Side-chain changes in a minibinder against an RHS repeat-associated core domain

A tryptophan lies on a β-strand of the target, an RHS repeat-associated core domain-containing protein from Enterobacterales. Leucine, valine and isoleucine side chains continue this nonpolar surface across the strands, and a loop with acidic residues in and beside it borders the site.

The target sequence, which may be one domain of the protein: MAIVWDGLRLLQEIHDDVPLTYVYSDQDSYDPLARIDGISDPEIYWFRNQPNGLPERLTDAEGELRWEAQNSAWGKLLRETPLQTPEYAQNLRMQGQYLDRETGLHYNLFRYYDPDCGRFAQQDPIGLAGGINLHQ

The starting design, a 68-residue minibinder: PPPLRSPETRARALAAYIEALRADVRSPNRISRPELRRAIRKTLRYIRDLPAPLRRELRARLREVARQ

The predicted pose of the binder on its target:
Amino acid sequence: MAIVWDGLRLLQEIHDDVPLTYVYSDQDSYDPLARIDGISDPEIYWFRNQPNGLPERLTDAEGELRWEAQNSAWGKLLRETPLQTPEYAQNLRMQGQYLDRETGLHYNLFRYYDPDCGRFAQQDPIGLAGGINLHQ
Amino acid sequence: PPPLRSPETRARALAAYIEALRADVRSPNRISRPELRRAIRKTLRYIRDLPAPLRRELRARLREVARQ
């Protein structure tokens, strides 16, 4: 998997040559608007976010609910729909943070946020920023 | 469910996708010509319901990619 960043915002995730392209509500916003899955057979999913920009639902081009989350007050993903659509996980959190599903921490520009306690980690705890941030 | 996104919003999402497609066709691991034609066809379906100025702009961008 490769990740492409545009500054602090996730631009693309690439899974075995399948890109997921992210679109935001405006040029300076971290509020995701859409994700386009694929390149040869694109599928558009629309974000529905909580007021703080935290993703809560994805709907497809037909308006069908495809992903839904229950989030904690500090932005932890508590539950999500377990089904295969969309095929790829939704890993964006609030304020441009990216959920690292192995650790449960949220990544943002070489810092990790712990949604269990609402605090940022002091530093990159194990040098994973290079692995997550493969392209810029 | 919430109402459909505005035409301007949908056009912005499609423009971002078209730029991703442009980058793909310039890459060593670009999709095949049949795959490119499929991508263009599906993108034109998304564009179809946009107001004419937005539709014309996006079709022009997509045509430029097709010539790459």
């Amino acid at each position: 998997m490769a990740i492409v960043w545009d500054g602090l915002r996730l631009l693309q995730e690439i899974h075995d040559d399948v890109p997921l392209t992210y679109v935001y509500s405006d040029q300076d916003s971290y509020d995701p608007l859409a994700r386009i899955d694929g390149i040869s057979d694109p599928e558009i999913y629309w974000f529905r976010n909580q007021p703080n920009g935290l993703p809560e639902r994805l709907t497809d081009a037909e308006g069908e609910l495809r992903w839904e989350a229950q989030n904690s007050a500090w932005g932890k993903l508590l539950r999500e729909t377990p089904l295969q659509t969309p095929e790829y996980a939704q890993n964006l959190r609030m304020q441009g943070q990216y959920l690292d599903r192995e650790t449960g921490l949220h990544y943002n520009l070489f810092r990790y946020y712990d949604p269990d306690c609402g605090r940022f980690a002091q530093q990159d705890p194990i040098g994973l920023a290079g692995g997550i941030n493969l392209h810029q | 469910p919430p109402p459909l996104r505005s035409p301007e919003t949908r056009a912005r999402a499609l423009a971002a996708y078209i730029e991703a497609l442009r980058a793909d066709v310039r890459s060593p691991n670009r999709i095949s010509r049949p795959e490119l034609r499929r991508a263009i066809r599906k993108t034109l379906r998304y564009i179809r319901d946009l107001p004419a100025p937005l539709r014309r702009e996006l079709r022009a961008r997509l045509r430029e990619v097709a010539r790459q």

The binder's N-terminal loop runs past target Arg48, its first helix covers target Val23, Leu33, Ile36 and Trp46, and its second helix meets target Ser40 to Ile44. All structures and effects on binding here are a prediction model's estimates, presumably sensible but never measured. Each design is made from the best so far, the incumbent, and compared with it.

The first design makes K42E in the second helix, where binder Lys42 forms salt bridges with target Asp41 and Glu43 and a hydrogen bond to the backbone of target Pro42. It is inferior by the score. No reliable pose emerges, so there are no new contacts to read. Losing the salt bridges and bringing a carboxylate toward acidic neighbours is a likely cause.

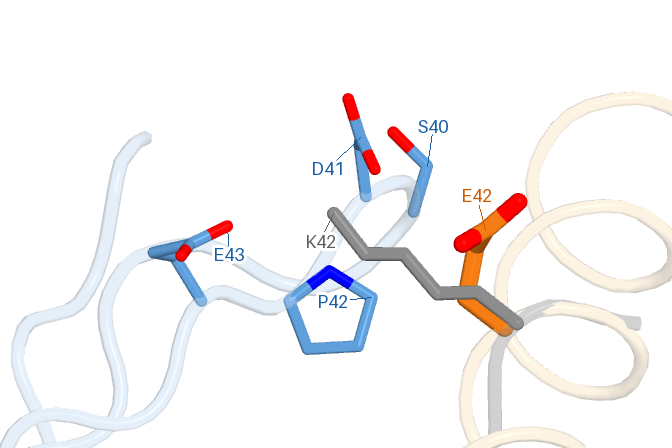
Binder change K42E, with the old side chain gray, the new one orange, and target Ser40, Asp41, Pro42 and Glu43 blue. In every panel, a dashed line is a polar contact in that particular model; a bond that most other predictions lack is treated as absent in the text.

K42Y replaces the same salt-bridging lysine with an aromatic residue. The modelled interface deteriorates, and the binder again cannot be placed with confidence. Tyrosine is neutral, which suggests that losing the lysine is costly even without added repulsion.

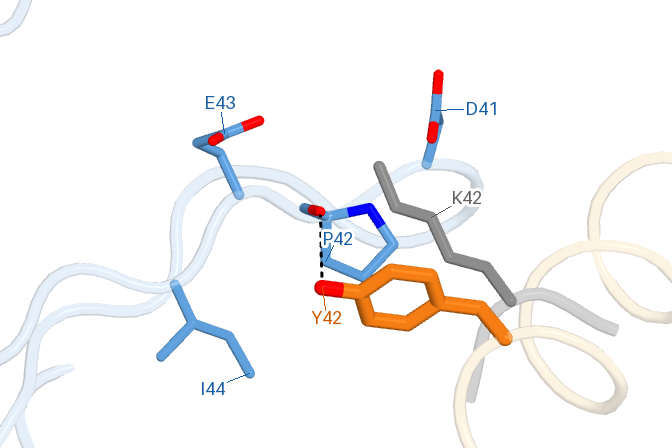
Binder change K42Y beside target Asp41, Pro42, Glu43 and Ile44.

R10E and A20L come together in the first helix. Binder Arg10 rests on target Trp46, while binder Ala20 only grazes target Gln12, Thr21 and Ile39. This design is far superior by the score and becomes the incumbent. Binder Glu10 still meets the tryptophan, and Leu20 settles against target Thr21. Binder Arg12 gains packing against target Ser25 and Leu33, and binder Ile31 against target Ile39, although binder Leu21 loosens from that isoleucine and binder Tyr46 loses its hydrogen bond to target Pro42. Leucine plausibly fills space that alanine leaves empty, but the pairing prevents crediting either change.

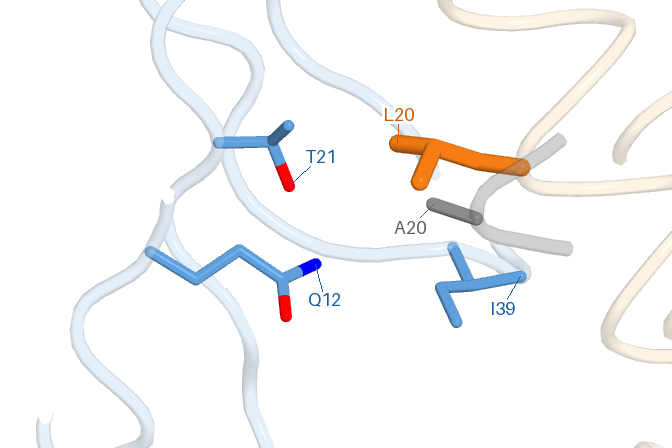
Binder change A20L with target Gln12, Thr21 and Ile39.

P2L alters the binder's N-terminal loop, where Pro2 has no lasting contact with the target. The score is essentially unchanged, and the incumbent stays. The leucine finds no steady partner either.

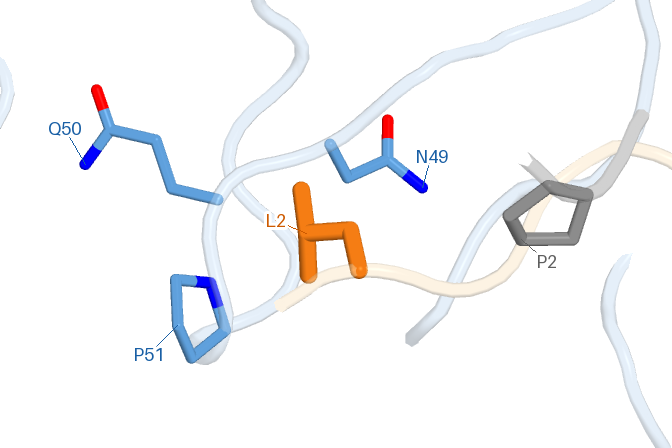
Binder change P2L near target Asn49, Gln50 and Pro51, with the old binder superposed on the new pose.

The next design combines L21V and K42I. Binder Leu21 brushes target Ile39, and binder Lys42 bridges target Asp41 and Glu43. The result is inferior by the score. Val21 remains at the margin, while Ile42 lies against target Asp41 and Pro42 without the lysine's salt bridges or hydrogen bond. That loss fits the earlier lysine replacements, though the valine may contribute.

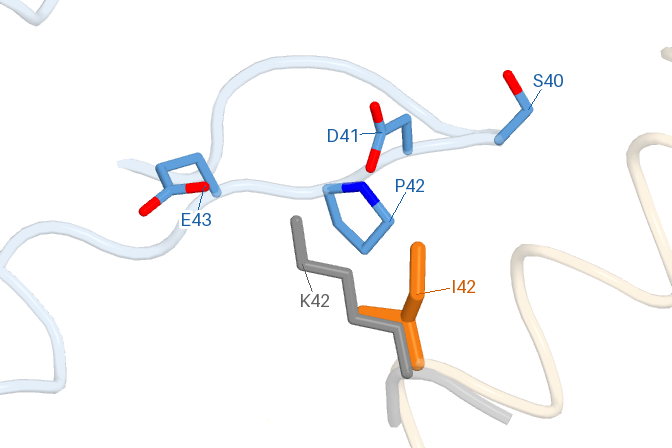
Binder change K42I with target Ser40, Asp41, Pro42 and Glu43.

I31H and Y46F change a loop and the second helix. Binder Ile31 sits against target Ile39 and Ser40, while binder Tyr46 touches target Ile44 and Ala61 and hydrogen-bonds to the Ile44 backbone. Here the modelled interface deteriorates. Both new residues keep the old packing partners, and Phe46 adds target Pro42, but it has no hydroxyl for the hydrogen bond. Binder Arg12 and Ala16 also lose contact with target Leu33 and Val23, respectively. Either the missing hydroxyl or the more polar histidine could be responsible.

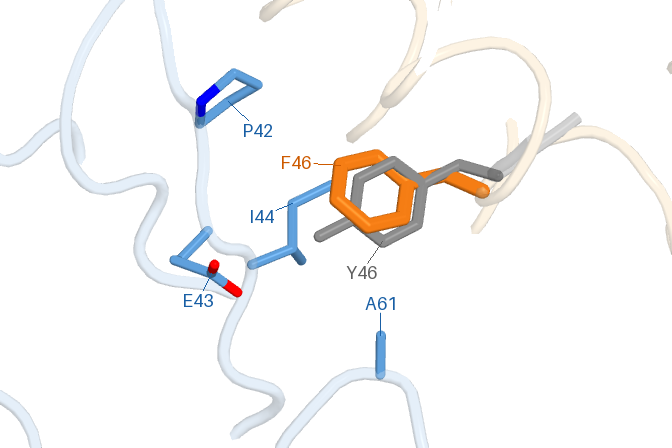
Binder change Y46F among target Pro42, Glu43, Ile44 and Ala61.

K42Y is now made in the incumbent carrying Glu10 and Leu20, whose Lys42 still pairs with target Asp41 and Glu43. By the score it is far inferior, and no dependable pose results. The changes in the first helix apparently cannot compensate for removing the lysine from this acidic edge.

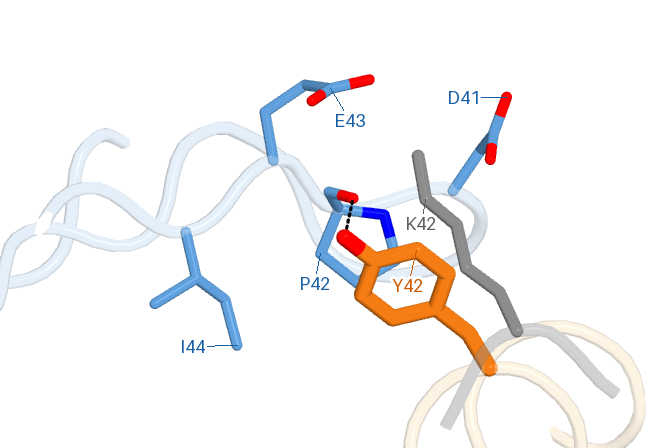
Binder change K42Y with target Asp41, Pro42, Glu43 and Ile44.

L20T and Y46V shorten binder Leu20, which touches target Thr21, and binder Tyr46, which meets target Ile44 and Ala61. The modelled interface deteriorates sharply, leaving the binder's placement uncertain. Both replacements are β-branched and less suited to helices, so lost reach and weaker helices are possible reasons. The effects of the two cannot be separated.

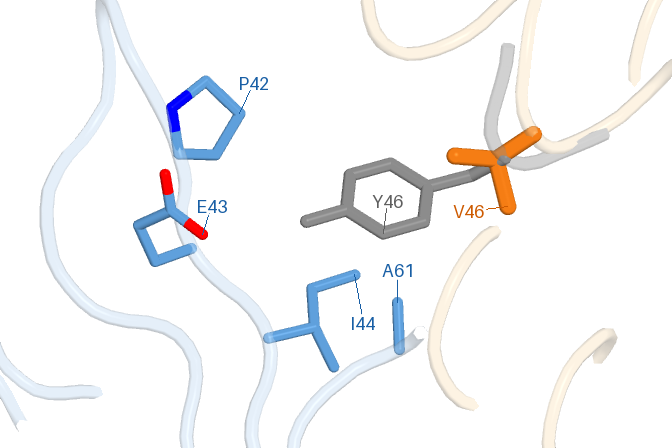
Binder change Y46V with target Pro42, Glu43, Ile44 and Ala61, the variant superposed on the earlier design's pose.

L14E puts a carboxylate in the first helix, where binder Leu14 makes only glancing contact with target Ile44. This design is far inferior by the score and yields no trustworthy pose. So light a contact does not explain so large an effect. The leucine may support the binder's own fold, or a charge may be hard to bury beside the target's nonpolar strands.

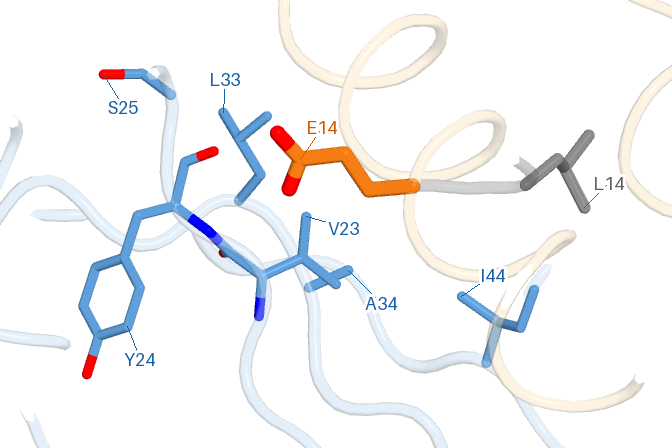
Binder change L14E with target Val23, Leu33, Ala34, Ile44 and neighbours, the variant superposed on the earlier design's pose.

T9E acts near the start of the same helix, where binder Thr9 leans on target Leu33. The modelled interface improves, and Glu9 is carried forward in the new incumbent. It touches the same leucine, so the contacts offer no explanation. Glutamate generally favours helices more than threonine does, and near a helix's N-terminus its charge may suit both the helix dipole and nearby binder arginines.

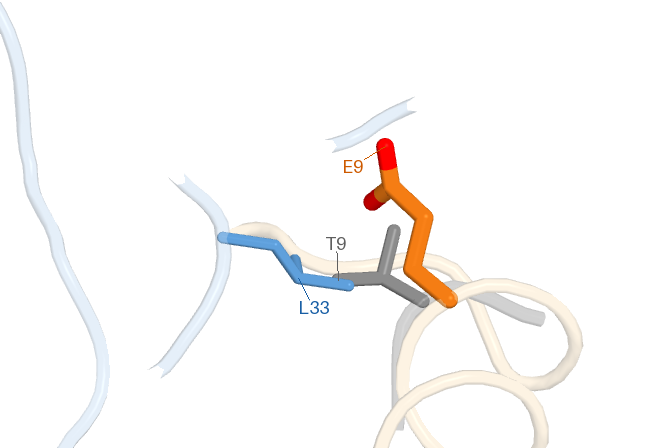
Binder change T9E next to target Leu33.

R12N and Y17V both lie in the first helix. Binder Arg12 hydrogen-bonds to the backbone of target Tyr24 and touches target Ser25, Asp26 and Leu33. Binder Tyr17 sits among target Ile36, Ile39 and Pro42 and hydrogen-bonds to the Ile39 backbone. The design comes out about level, so neither change is kept. Asn12 hardly reaches the target, while Val17 lacks the hydrogen bond but meets target Ile36, Pro42 and Ile44. New contacts may offset the losses: binder Leu20 reaches target Ile36, binder Lys42 packs against target Asp41, and binder Tyr46 bonds to the backbone of target Pro42.

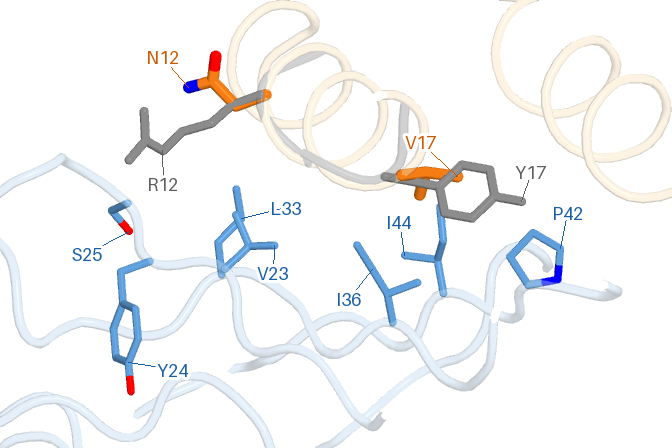
Binder changes R12N and Y17V with target Val23, Tyr24, Ser25, Leu33, Ile36, Pro42 and Ile44.

P2L is tried in the incumbent carrying Glu9, where binder Pro2 still lacks a steady partner. The modelled interface is no better or worse to any clear degree, and the proline stays. Leu2 merely skims target Arg48, probably too lightly to matter.

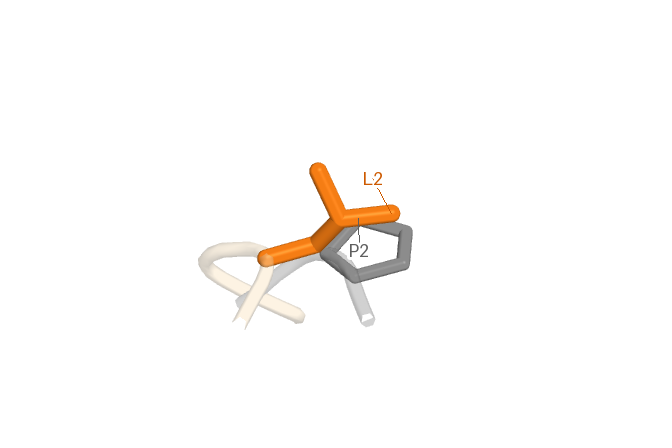
Binder change P2L, with no target residue near enough to be drawn.

R5F and A13Y introduce aromatic rings around target Trp46. Binder Arg5 contacts both that tryptophan and target Leu33, and binder Ala13 contacts the tryptophan. The score marks this design as far inferior. Phe5 keeps the arginine's partners, and Tyr13 reaches target Ile36, Ile44 and Trp46. However, binder Glu10 leaves the tryptophan, binder Arg12 loses its bond to target Tyr24, and binder Ala39 no longer packs against target Ser40. A large ring in place of alanine may wedge the binder away, although the loss of Arg5 could also matter.

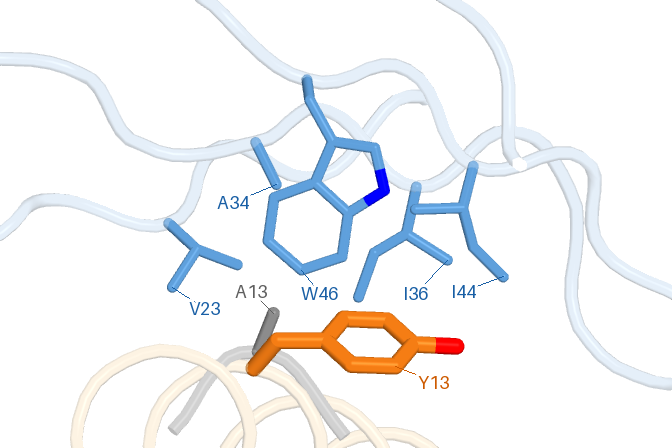
Binder change A13Y with target Val23, Ala34, Ile36, Ile44 and Trp46.

L20W enlarges binder Leu20, which rests on target Thr21. The modelled interface deteriorates. Trp20 meets target Gln12 instead, while binder Lys42 gains packing against target Asp41 and binder Tyr46 a bond to the backbone of target Pro42. The indole may be too large for the place that leucine occupies.

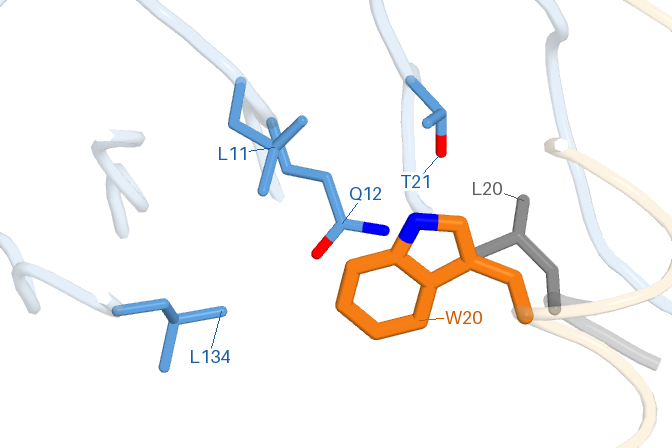
Binder change L20W with target Leu11, Gln12, Thr21 and Leu134.

L21I and I31V exchange aliphatic side chains. Binder Leu21 grazes target Ile39, and binder Ile31 lies against target Ile39 and Ser40. The pair is inferior by the score. Ile21 has no stable contact, and Val31 only just reaches the former partners. Thinner cover over this target loop is a plausible cause, with neither change singled out.

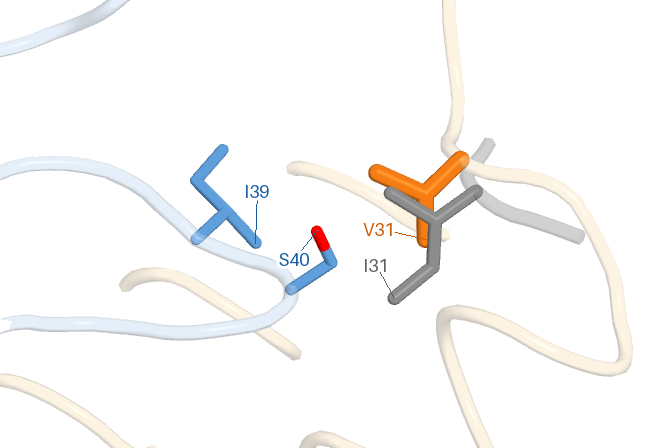
Binder change I31V beside target Ile39 and Ser40.

P2L is next paired with E10R, which restores the starting arginine. Binder Pro2 has no steady contact, and binder Glu10 sits on target Trp46. This design is superior by the score, and both changes enter the incumbent. Arg10 keeps the tryptophan contact, while Leu2 now packs against target Arg48 and Thr59 and forms a backbone-to-backbone hydrogen bond with target Gly63. Binder Pro1 also meets that glycine, and binder Arg5 gains packing against target Arg48 and a bond to the backbone of target Phe47. Since P2L alone is neutral in the same background, the gain appears to need Arg10, whether by itself or by helping the leucine-bearing loop settle.

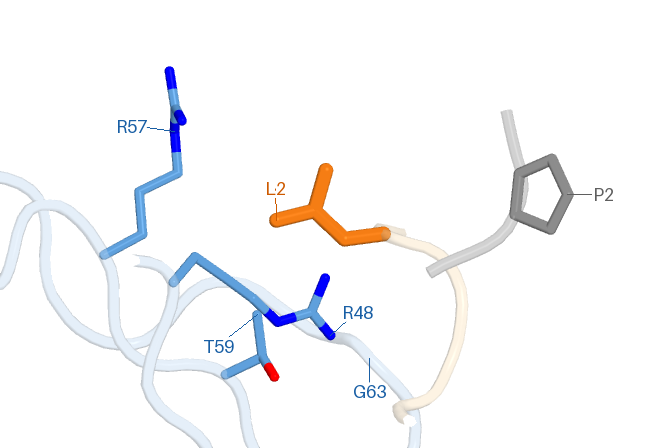
Binder change P2L with target Arg48, Arg57, Thr59 and Gly63, the old binder superposed on the new pose.

R10H and Y17Q replace binder Arg10, on target Trp46, and binder Tyr17, among target Ile36, Ile39 and Pro42. With these changes the modelled interface deteriorates. His10 stays on the tryptophan, and Gln17 keeps target Ile36 and Pro42 but loses both the packing and the hydrogen bond at Ile39. The binder's N-terminus lets go of target Thr59 and Gly63, though binder Arg5 and Leu20 gain contacts elsewhere. Because the earlier Val17 design holds level without those Ile39 contacts, glutamine's polarity or the loss of Arg10 seems the likelier cause.

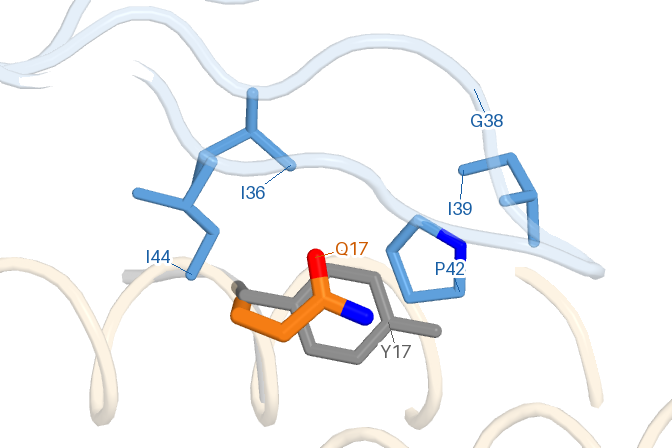
Binder change Y17Q with target Ile36, Gly38, Ile39, Pro42 and Ile44.

A39L changes the second helix, where binder Ala39 lies against target Ser40 and their backbones share a hydrogen bond. It is inferior by the score. Leu39 still touches the serine, but that bond is gone, and binder Arg38 bonds to the serine's backbone instead. Binder Asp24 also loses target Ile39, and the binder's N-terminus loses target Gly63. The larger side chain probably prevents the close approach that alanine allows.

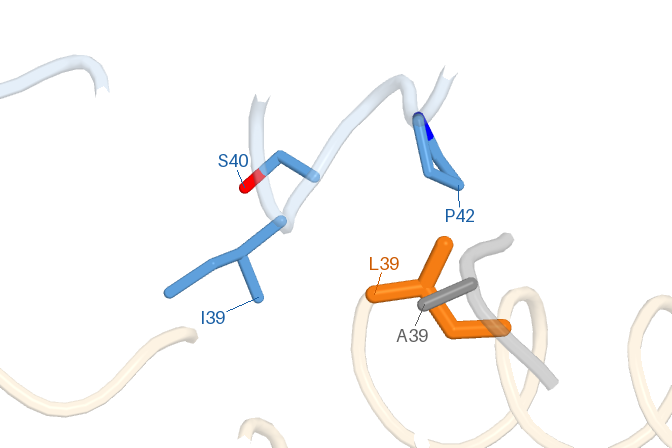
Binder change A39L with target Ile39, Ser40 and Pro42.

The best design overall is the incumbent produced by P2L with E10R. It differs from the start by P2L, T9E and A20L, is far superior to it by the score, and has a confidently predicted interface.

Its sequence: PLPLRSPEERARALAAYIELLRADVRSPNRISRPELRRAIRKTLRYIRDLPAPLRRELRARLREVARQ

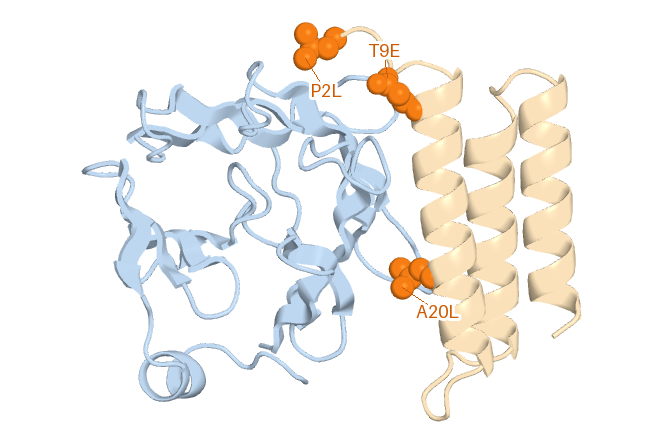
The whole final complex, with the target pale blue, the binder pale orange and the side chains that differ from the start as orange spheres.

The predictions favour a binder that covers the target's nonpolar strands with side chains of fitting size and meets their acidic edge with a positive charge. In the second helix, that means Lys42 for target Asp41 and Glu43, a small Ala39 against target Ser40, and probably Tyr46 over target Ile44. In the first helix, they favour Glu9, a nonpolar Leu14 and a medium-sized Leu20 near target Thr21. Binder Arg10 on target Trp46 is favoured together with binder Leu2 by target Arg48 and Thr59. Paired changes suggest, less firmly, keeping binder Arg5, Ala13 and Ile31, while binder positions 12 and 17 tolerate asparagine and valine together.

The changes to avoid, for predicted binding, are removing the positive charge at binder position 42, placing an acid at 14, and adding bulk at 39 or going as large as tryptophan at 20. The same holds for aromatic rings at both 5 and 13, and for short β-branched residues at both 20 and 46.